Nanobody design against an ASCH domain-containing protein

The target is a bacterial ASCH domain-containing protein: MNSRIGVIMGLDINNLPQKALSIRQPWAWLIVNGFKDVENRTWKTKYRGPVLVHASKKIDKHAYEWVEWKFGGSIKIPAPEQLDCGGIVGLTTIVDCIEEFSDSRWHALGACGFILKESKPLPFMPCNGRLGFFSIKYNSK

Starting nanobody, numbered sequentially along the chain: QLQLVESGGGLVQAGGSMRLSCAASRNISSYELGWHRQAPGKQRELVAKIDSGITDYADSVKGRFTISRDNTKNTVYLQMNSLKVEDTAVYYCAALRESIRRIYWGQGTQVTVSS

In silico complex, binder last:
């Protein structure tokens, strides 16, 4: 049984959301470290509230060049081999869903933008992801 | 697939001027365009970019370099004035297709500024 989920200083795992969303690295890192305030999807949601950020197994290598172009190196993203993939990497809060354009540079043209606040990293907790929102159980064994 | 080909590089004396051109293989009107450079032993850095008429420049080149585009010729330019030895680098044309967040790079052209 994976016991890592209960060891974080100052974080009560019994109050973590059970809802999770899978996001490719380095976008997941950008969210949980407070740089990226919009998650782009082709679908909308009425959900408002906390959500765990799951880093999927694949890395979006094109993101590194795009971030460099847009932000001029002001964001120091870890190298791909230093990023955690295939598990929970943090949490955030969905506070809105915008179907139209917004002023955020993180909002992709034509996407539903989930507006994010109160993002924070968590120690890596390996687990499989699923499409859309999915449930995570930390207990168990 | 978008291809970018730089030209106009070469040797120039400090204080001189040079104009780089970048020919694109397809219509570039929907792209953000830029010039980057890489000096020996250094990381590639943004020099200038242009998006819908709004320009941005690295601090080290402000007031000396001007980026422009001609959508009818599918060409982007970098006018470089008051050149300094530290401007010596390989200069790359780049185009960002924001809708898919993909950057296309040219092969690069050498600019050497001699004292």
């Amino acid at each position: 049984m994976n016991s890592r989920i209960g060891v974080i200083m100052g974080l009560d795992i019994n109050n973590l959301p059970q809802k999770a969303l899978s996001i490719r690295q380095p976008w997941a890192w950008l969210i949980v470290n407070g740089f990226k305030d919009v998650e782009n999807r082709t679908w909308k949601t009425k959900y408002r509230g906390p959500v765990l950020v799951h880093a999927s197994k694949k890395i979006d290598k094109h993101a590194y060049e795009w971030v460099e172009w847009k932000f001029g190196g002001s964001i120091k993203i870890p190298a791909p081999e230093q990023l955690d993939c295939g598990g929970i990497v943090g949490l955030t809060t969905i506070v809105d869903c915008i179907e139209e354009f917004s002023d955020s540079r993180w909002h992709a043209l034509g996407a539903c933008g989930f507006i994010l606040k109160e993002s924070k990293p968590l120690p890596f907790m390996p687990c499989n992801g699923r499409l859309g929102f999915f449930s995570i159980k930390y207990n168990s064994k | 697939q978008l291809q970018l080909v730089e030209s106009g590089g070469g040797l120039v004396q400090a204080g001189g001027s040079m104009r780089l051109s970048c020919a694109a293989s397809r219509n570039i009107s929907s792209y953000e365009l830029g010039w980057h450079r890489q000096a020996p032993g250094k990381q590639r850095e943004l020099v200038a970019k242009i998006d819908s008429g709004i320009t941005d420049y690295a601090d080290s080149v402000k007031g000396r370099f001007t980026i422009s585009r001609d959508n009818t010729k599918n060409t982007v330019y970098l006018q470089m004035n008051s050149l300094k030895v530290e401007d010596t680098a390989v200069y790359y044309c780049a185009a960002l297709r924001e809708s898919i967040r993909r950057i296309y790079w040219g092969q690069g052209t050498q600019v050497t500024v001699s004292s």

All structures and binding outcomes here are computed predictions, not measurements.

The first trial is Glu98Asp, in the binder's CDR3, where the glutamate hydrogen-bonds to target Trp66 and rests against it. The variant's predicted affinity comes out about even with the start, so Glu98 stays. The aspartate keeps the hydrogen bond and trades the packing for a salt bridge to target Lys70, and these effects may cancel.

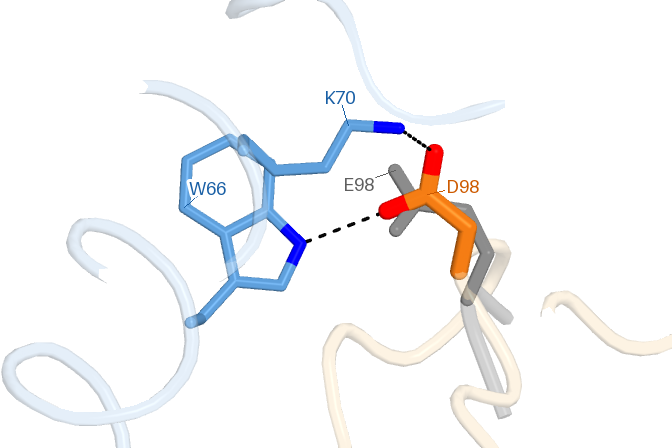
Glu98Asp beside target Trp66 and Lys70, with the old side chain gray, the new one orange and target residues blue. Throughout, dashed lines are the polar contacts of just the one model drawn; the text counts only contacts that most of the models share.

Ile103Arg replaces a CDR3 side chain that lies against target Glu65 and Trp69, both helical residues. The variant is predicted to underperform the running best by a wide margin and is dropped. No reliable pose emerges, but a long, charged side chain probably suits the tryptophan ring less well here than a compact hydrocarbon does.

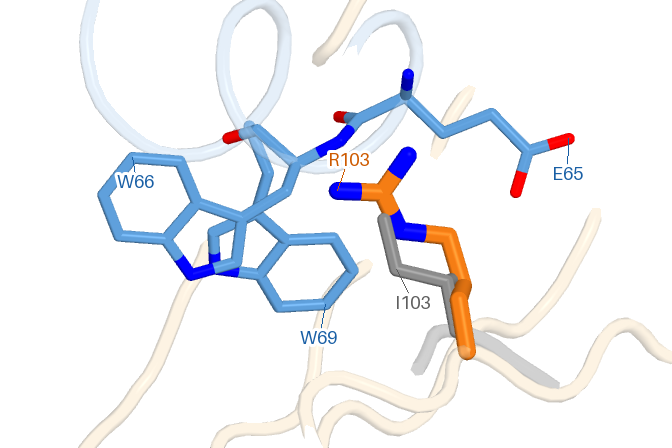
Ile103Arg laid onto the earlier design's pose, with target Glu65, Trp66 and Trp69.

Ile103Phe puts an aromatic ring at the same spot by target Glu65 and Trp69. In the prediction it appears highly detrimental to binding, and Ile103 stays. This variant cannot be placed with confidence either, which suggests that size and shape matter here as well as hydrophobicity.

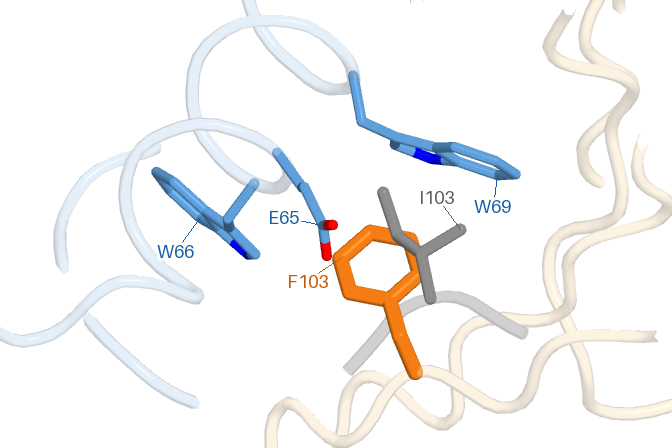
Ile103Phe with target Glu65, Trp66 and Trp69.

Glu32Asn alters a CDR1 residue that touches and hydrogen-bonds to target Trp69 and forms a salt bridge with target Lys70. With it in place, predicted binding rises, and the variant becomes the running best. Asn32 keeps only the packing, but binder Asp51 in CDR2 takes over both polar contacts, and binder Arg102 gains a hydrogen bond to target His62. A small neutral amide may let Asp51 engage without a competing acid nearby.

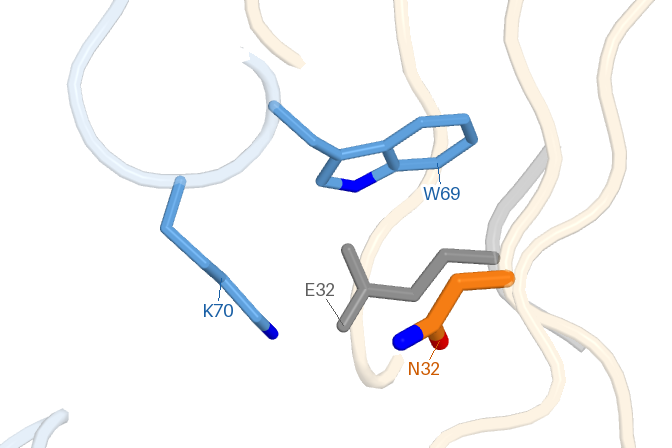
Glu32Asn with target Trp69 and Lys70.

Leu96Ala trims a CDR3 side chain that spans target Trp66 and Trp69. Once it is introduced, the nanobody is predicted to bind more weakly, so the change is set aside. Alanine reaches only Trp69, although binder Ile103 now meets Trp66. Binder Arg102 loses its hydrogen bond to target His62, and binder Arg101 approaches the like charge of target Lys36. Either could add to the cost of the lost leucine packing.

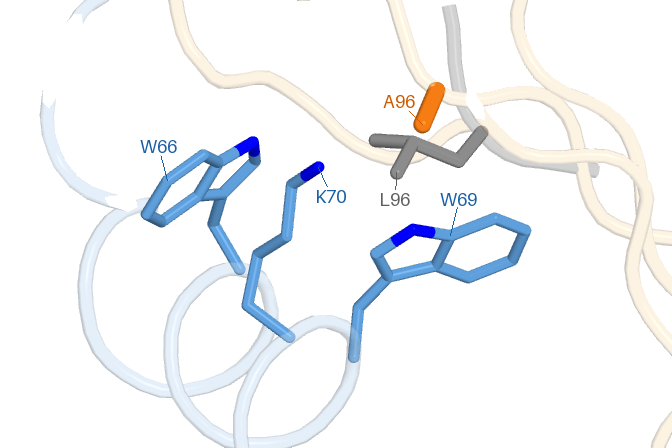
Leu96Ala with target Trp66, Trp69 and Lys70.

Gly34Glu adds an acidic side chain in CDR1, where the glycine only grazes target Trp69. Computed affinity comes out far behind the running best, and Gly34 stays. There is no dependable pose to inspect, though there may simply be too little room beside the ring.

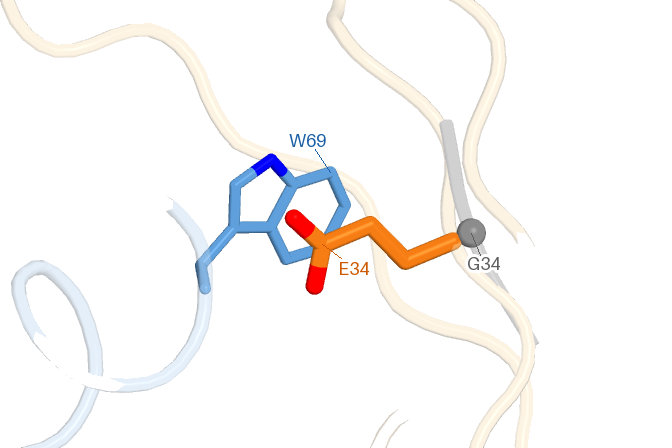
Gly34Glu laid onto the earlier design's pose, with target Trp69.

The next trial is Asn32Glu + Gly34Ser + Leu96Lys + Arg102Tyr. In the binder, Asn32 and, faintly, Gly34 touch target Trp69, Leu96 meets target Trp66 and Trp69, and Arg102 packs and hydrogen-bonds with target His62. The set is predicted to fall far short of the running best and is discarded. Its pose is uncertain and no single change can be blamed, although it both undoes the helpful Asn32 and puts a charge into a nonpolar contact.

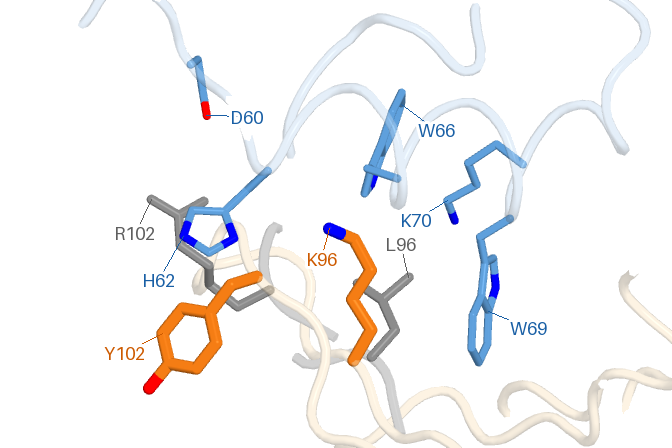
Leu96Lys + Arg102Tyr laid onto the earlier design's pose, with target Asp60, His62, Trp66, Trp69 and Lys70.

Ala94Val enlarges a CDR3 residue that sits against target Trp69. It appears detrimental to modelled binding and is not kept. Valine still touches the ring, but binder Arg102 loses its hydrogen bond to target His62, perhaps because the added bulk shifts the loop.

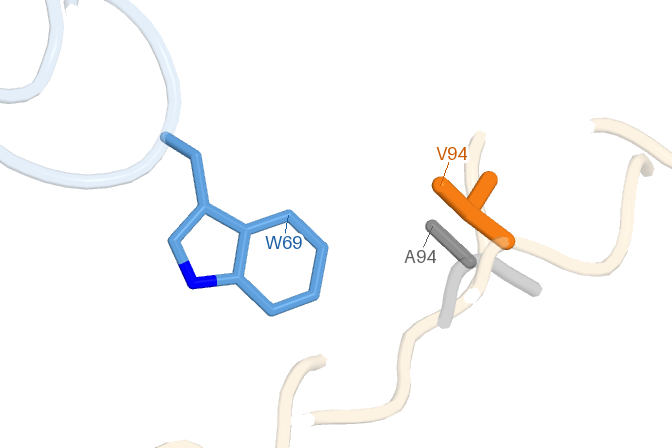
Ala94Val with target Trp69.

Leu96Ala + Glu98Asp + Arg101Phe + Ile103Val reworks CDR3. Beforehand, Leu96 touches target Trp66 and Trp69, Glu98 bonds to target Trp66 and Lys70, Arg101 lies on target Trp66 and hydrogen-bonds to the backbone of target Trp106, and Ile103 meets target Glu65 and Trp69. With the set in place, predicted binding rises sharply, and all four changes are carried forward.

Phe101 nestles among target Trp27, Trp66, Trp106 and Ala108, and Val103 adds Trp66 to that position's contacts. Asp98 keeps both polar links, Ala96 touches only Trp69, and binder Arg102 loses its hydrogen bond to target His62. Filling an aromatic pocket with phenylalanine is a plausible source of the gain, since neither Leu96Ala nor Glu98Asp helps alone, but no variant isolates it.

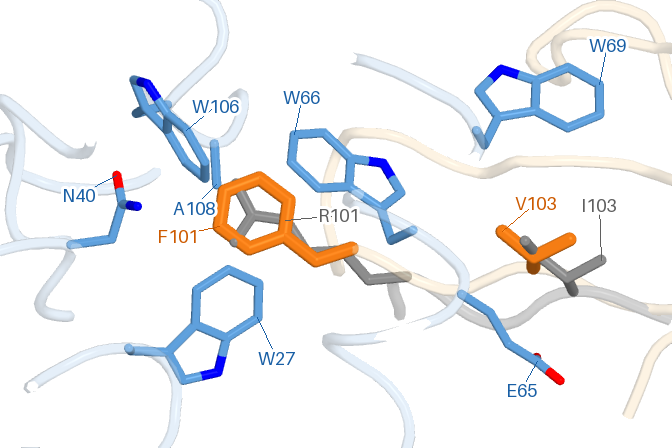
Arg101Phe + Ile103Val with target Trp27, Trp66, Trp69, Trp106 and Ala108.

Arg97Asp reverses the charge of a CDR3 residue that only brushes target Trp66. Once it is introduced, the nanobody becomes a tighter binder in the prediction, and this is the new running best. Asp97 itself still hardly meets the target, but its neighbor Asp98 now packs against target Leu109 and forms a backbone-to-backbone hydrogen bond with it. The benefit is probably indirect, through the way the loop sits.

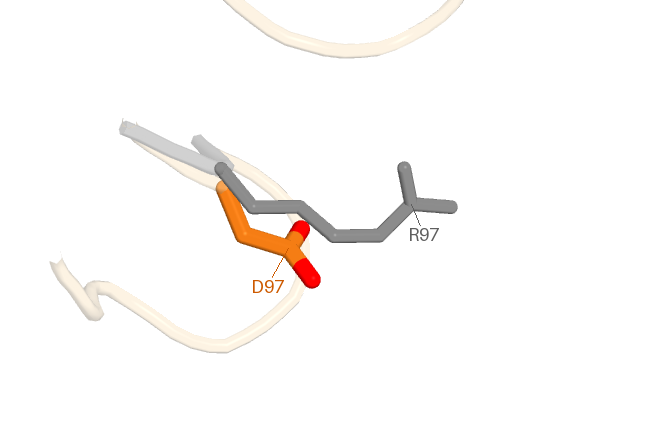
Arg97Asp, with no target residue near enough to be drawn.

Ser99Ala removes a hydroxyl from a CDR3 residue resting on target Leu109. Predicted affinity comes out roughly even with the running best, so Ser99 stays. Alanine only skims target Ala108 and Leu109, suggesting that the serine's contact contributes little.

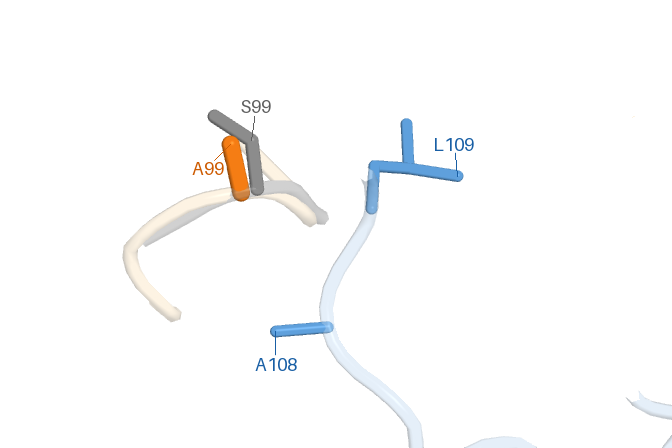
Ser99Ala with target Ala108 and Leu109.

Asn32Asp + Lys49Arg + Ala96Leu + Ser99Thr involves all three CDRs. The first three residues touch target Trp69, with Lys49 also hydrogen-bonding to its backbone, while Ser99 touches target Leu109. The set is predicted to underperform the running best heavily and is dropped. Asp32 trades its packing for a salt bridge to target Lys70, Arg49 keeps only the backbone bond, and Thr99 makes scant contact. Leu96 reaches target Trp66, Trp69 and Lys70, while binder Asp51 stops packing against that lysine. Looser enclosure of Trp69 may contribute, but the changes cannot be separated here.

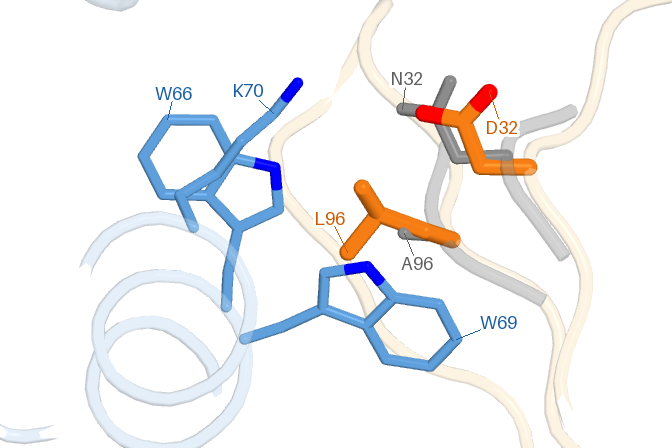
Ala96Leu + Asn32Asp with target Trp66, Trp69 and Lys70.

Leu33Met alters a CDR1 residue in marginal contact with target Trp69. It appears inconsequential for predicted binding, and Leu33 stays. Methionine is just as peripheral, and binder Ala94 loses its contact with Trp69 at no evident cost.

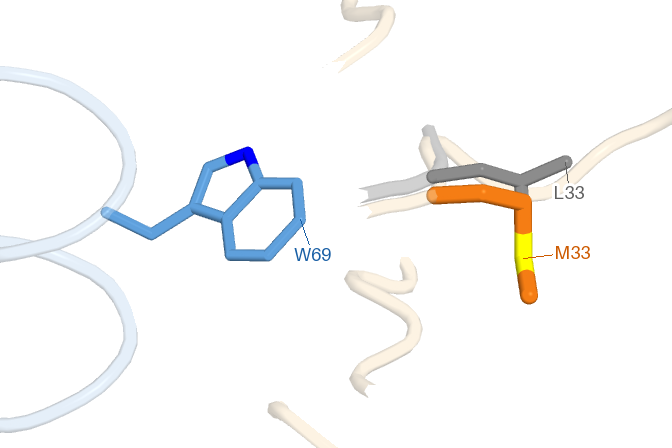
Leu33Met with target Trp69.

Asn32Asp, now alone, turns the amide lying against target Trp69 into an acid. With it in place, modelled binding falls, so Asn32 stays. Asp32 keeps the packing and pairs with target Lys70, while binder Asp51 gains a salt bridge to target Arg105 and loses its hydrogen bond to Trp69. As with the original glutamate, an acid here seems to keep Asp51 from that bond, and the extra salt bridges do not make up for it.

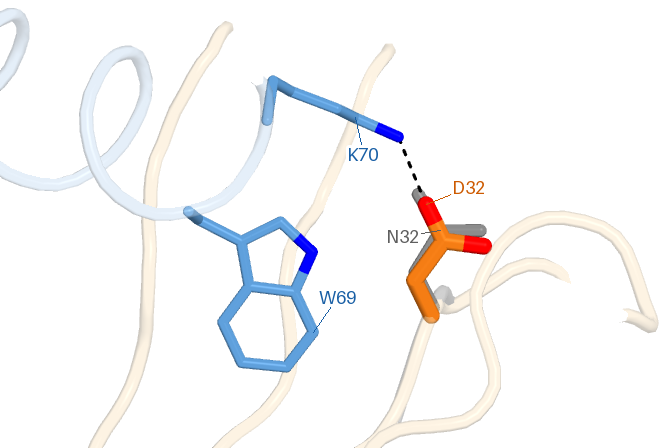
Asn32Asp with target Trp69 and Lys70.

Leu33Thr puts a smaller, polar residue where leucine scarcely reaches target Trp69. The nanobody is predicted to become neither a tighter nor a weaker binder, and the running best stands. Threonine makes equally little contact, so this side chain probably has little role at the interface.

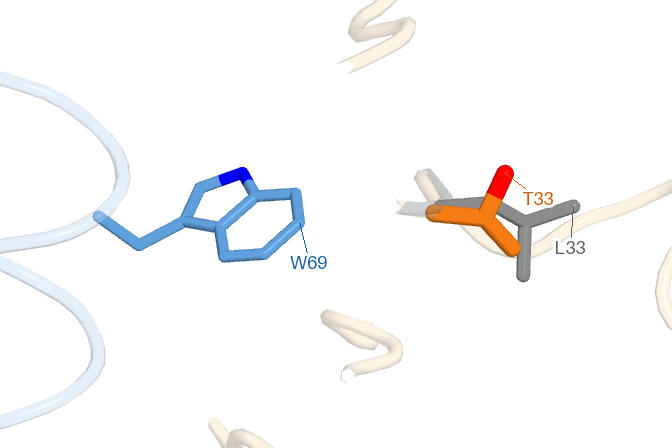
Leu33Thr with target Trp69.

Gly34Phe adds a large ring at the glycine bordering target Trp69. Expected affinity comes out far behind the running best, and the change is dropped. Phe34 does lie against Trp69, but binder Lys49 loses both its packing and its hydrogen bond there, and binder Asp51 loses its hydrogen bond too. The ring probably wedges CDR2 away, in keeping with the poor result for glutamate here.

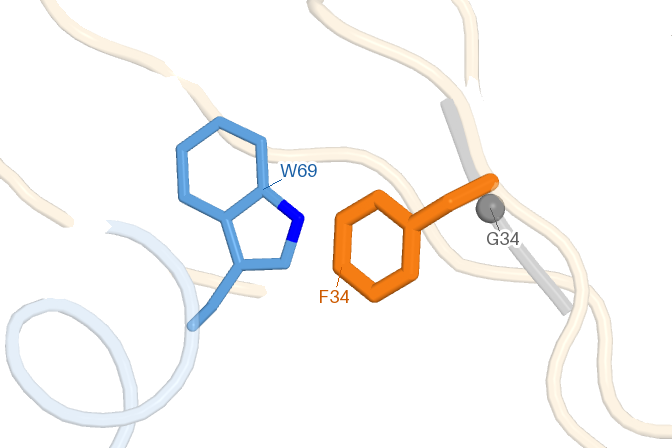
Gly34Phe with target Trp69.

Lys49Val + Ala94Phe + Asp98Leu + Ser99Ala comes next. Binder Lys49 and Ala94 contact target Trp69, Asp98 links to target Trp66, Lys70 and Leu109, and Ser99 also touches Leu109. In predicted binding the set trails the running best by a long way and is discarded. It yields no trustworthy pose. Lost polar bonds and crowding at position 94 are both possible causes.

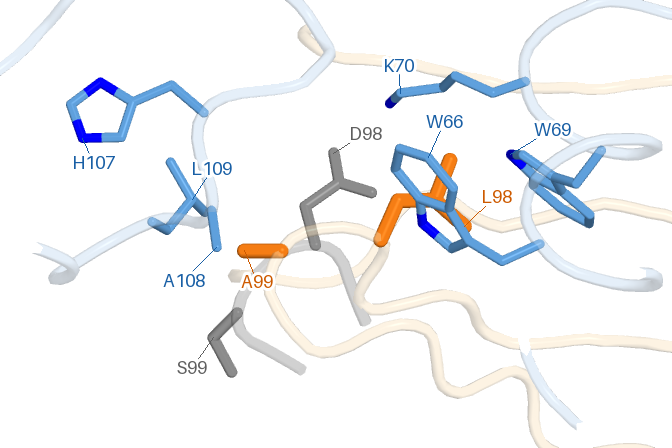
Asp98Leu + Ser99Ala laid onto the earlier design's pose, with target Trp66, Trp69, Lys70, His107, Ala108 and Leu109.

Asn32Met replaces the amide against target Trp69 with a longer, nonpolar chain. It appears strongly detrimental to computed binding and is not kept. Methionine touches target Trp69 and Lys70, but binder Asp51 loses its hydrogen bond to the former and its packing against the latter. The binder's framework Trp105 also stops packing against target Glu65. The longer chain likely displaces Asp51.

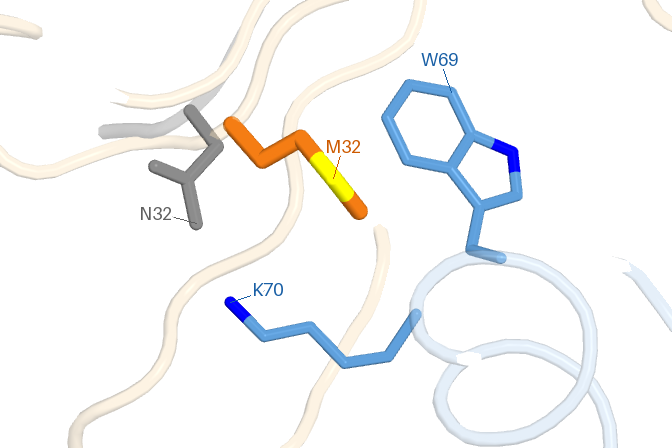
Asn32Met with target Trp69 and Lys70.

The best design overall carries Glu32Asn + Leu96Ala + Arg97Asp + Glu98Asp + Arg101Phe + Ile103Val. It is predicted to bind far better than the start, through a confidently modelled interface.

Final sequence: QLQLVESGGGLVQAGGSMRLSCAASRNISSYNLGWHRQAPGKQRELVAKIDSGITDYADSVKGRFTISRDNTKNTVYLQMNSLKVEDTAVYYCAAADDSIFRVYWGQGTQVTVSS

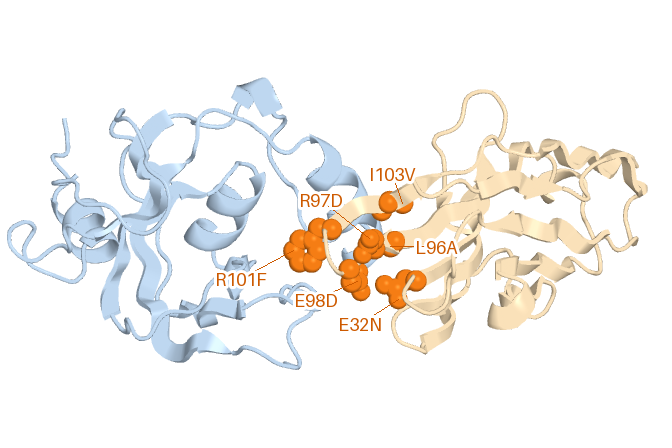
The final complex, with the target pale blue, the binder pale orange and side chains that differ from the start as orange spheres.

The predictions favor a binder that surrounds target Trp69 without crowding it. Binder Asn32, His36, Lys49, Ala94, Ala96 and Val103 line that residue, with Gly34 apparently leaving room. Position 32 does best with a short, neutral amide, which seems to free binder Asp51 to bond with target Trp69 and Lys70.

In CDR3 they favor an aromatic residue at 101 among target Trp27, Trp66 and Trp106, a compact aliphatic one at 103, alanine at 96, and an acid at 98 reaching target Trp66 and Lys70, although these changes are supported only as a set. Aspartate at 97 appears to help the loop meet target Leu109. Binder Arg102 pairs with target Asp60 and binder Trp105 hydrogen-bonds to target Glu65, while binder positions 33 and 99 tolerate the single changes tried. The predictions argue against acids or methionine at 32, added bulk at 34 or 94, and arginine or phenylalanine at 103.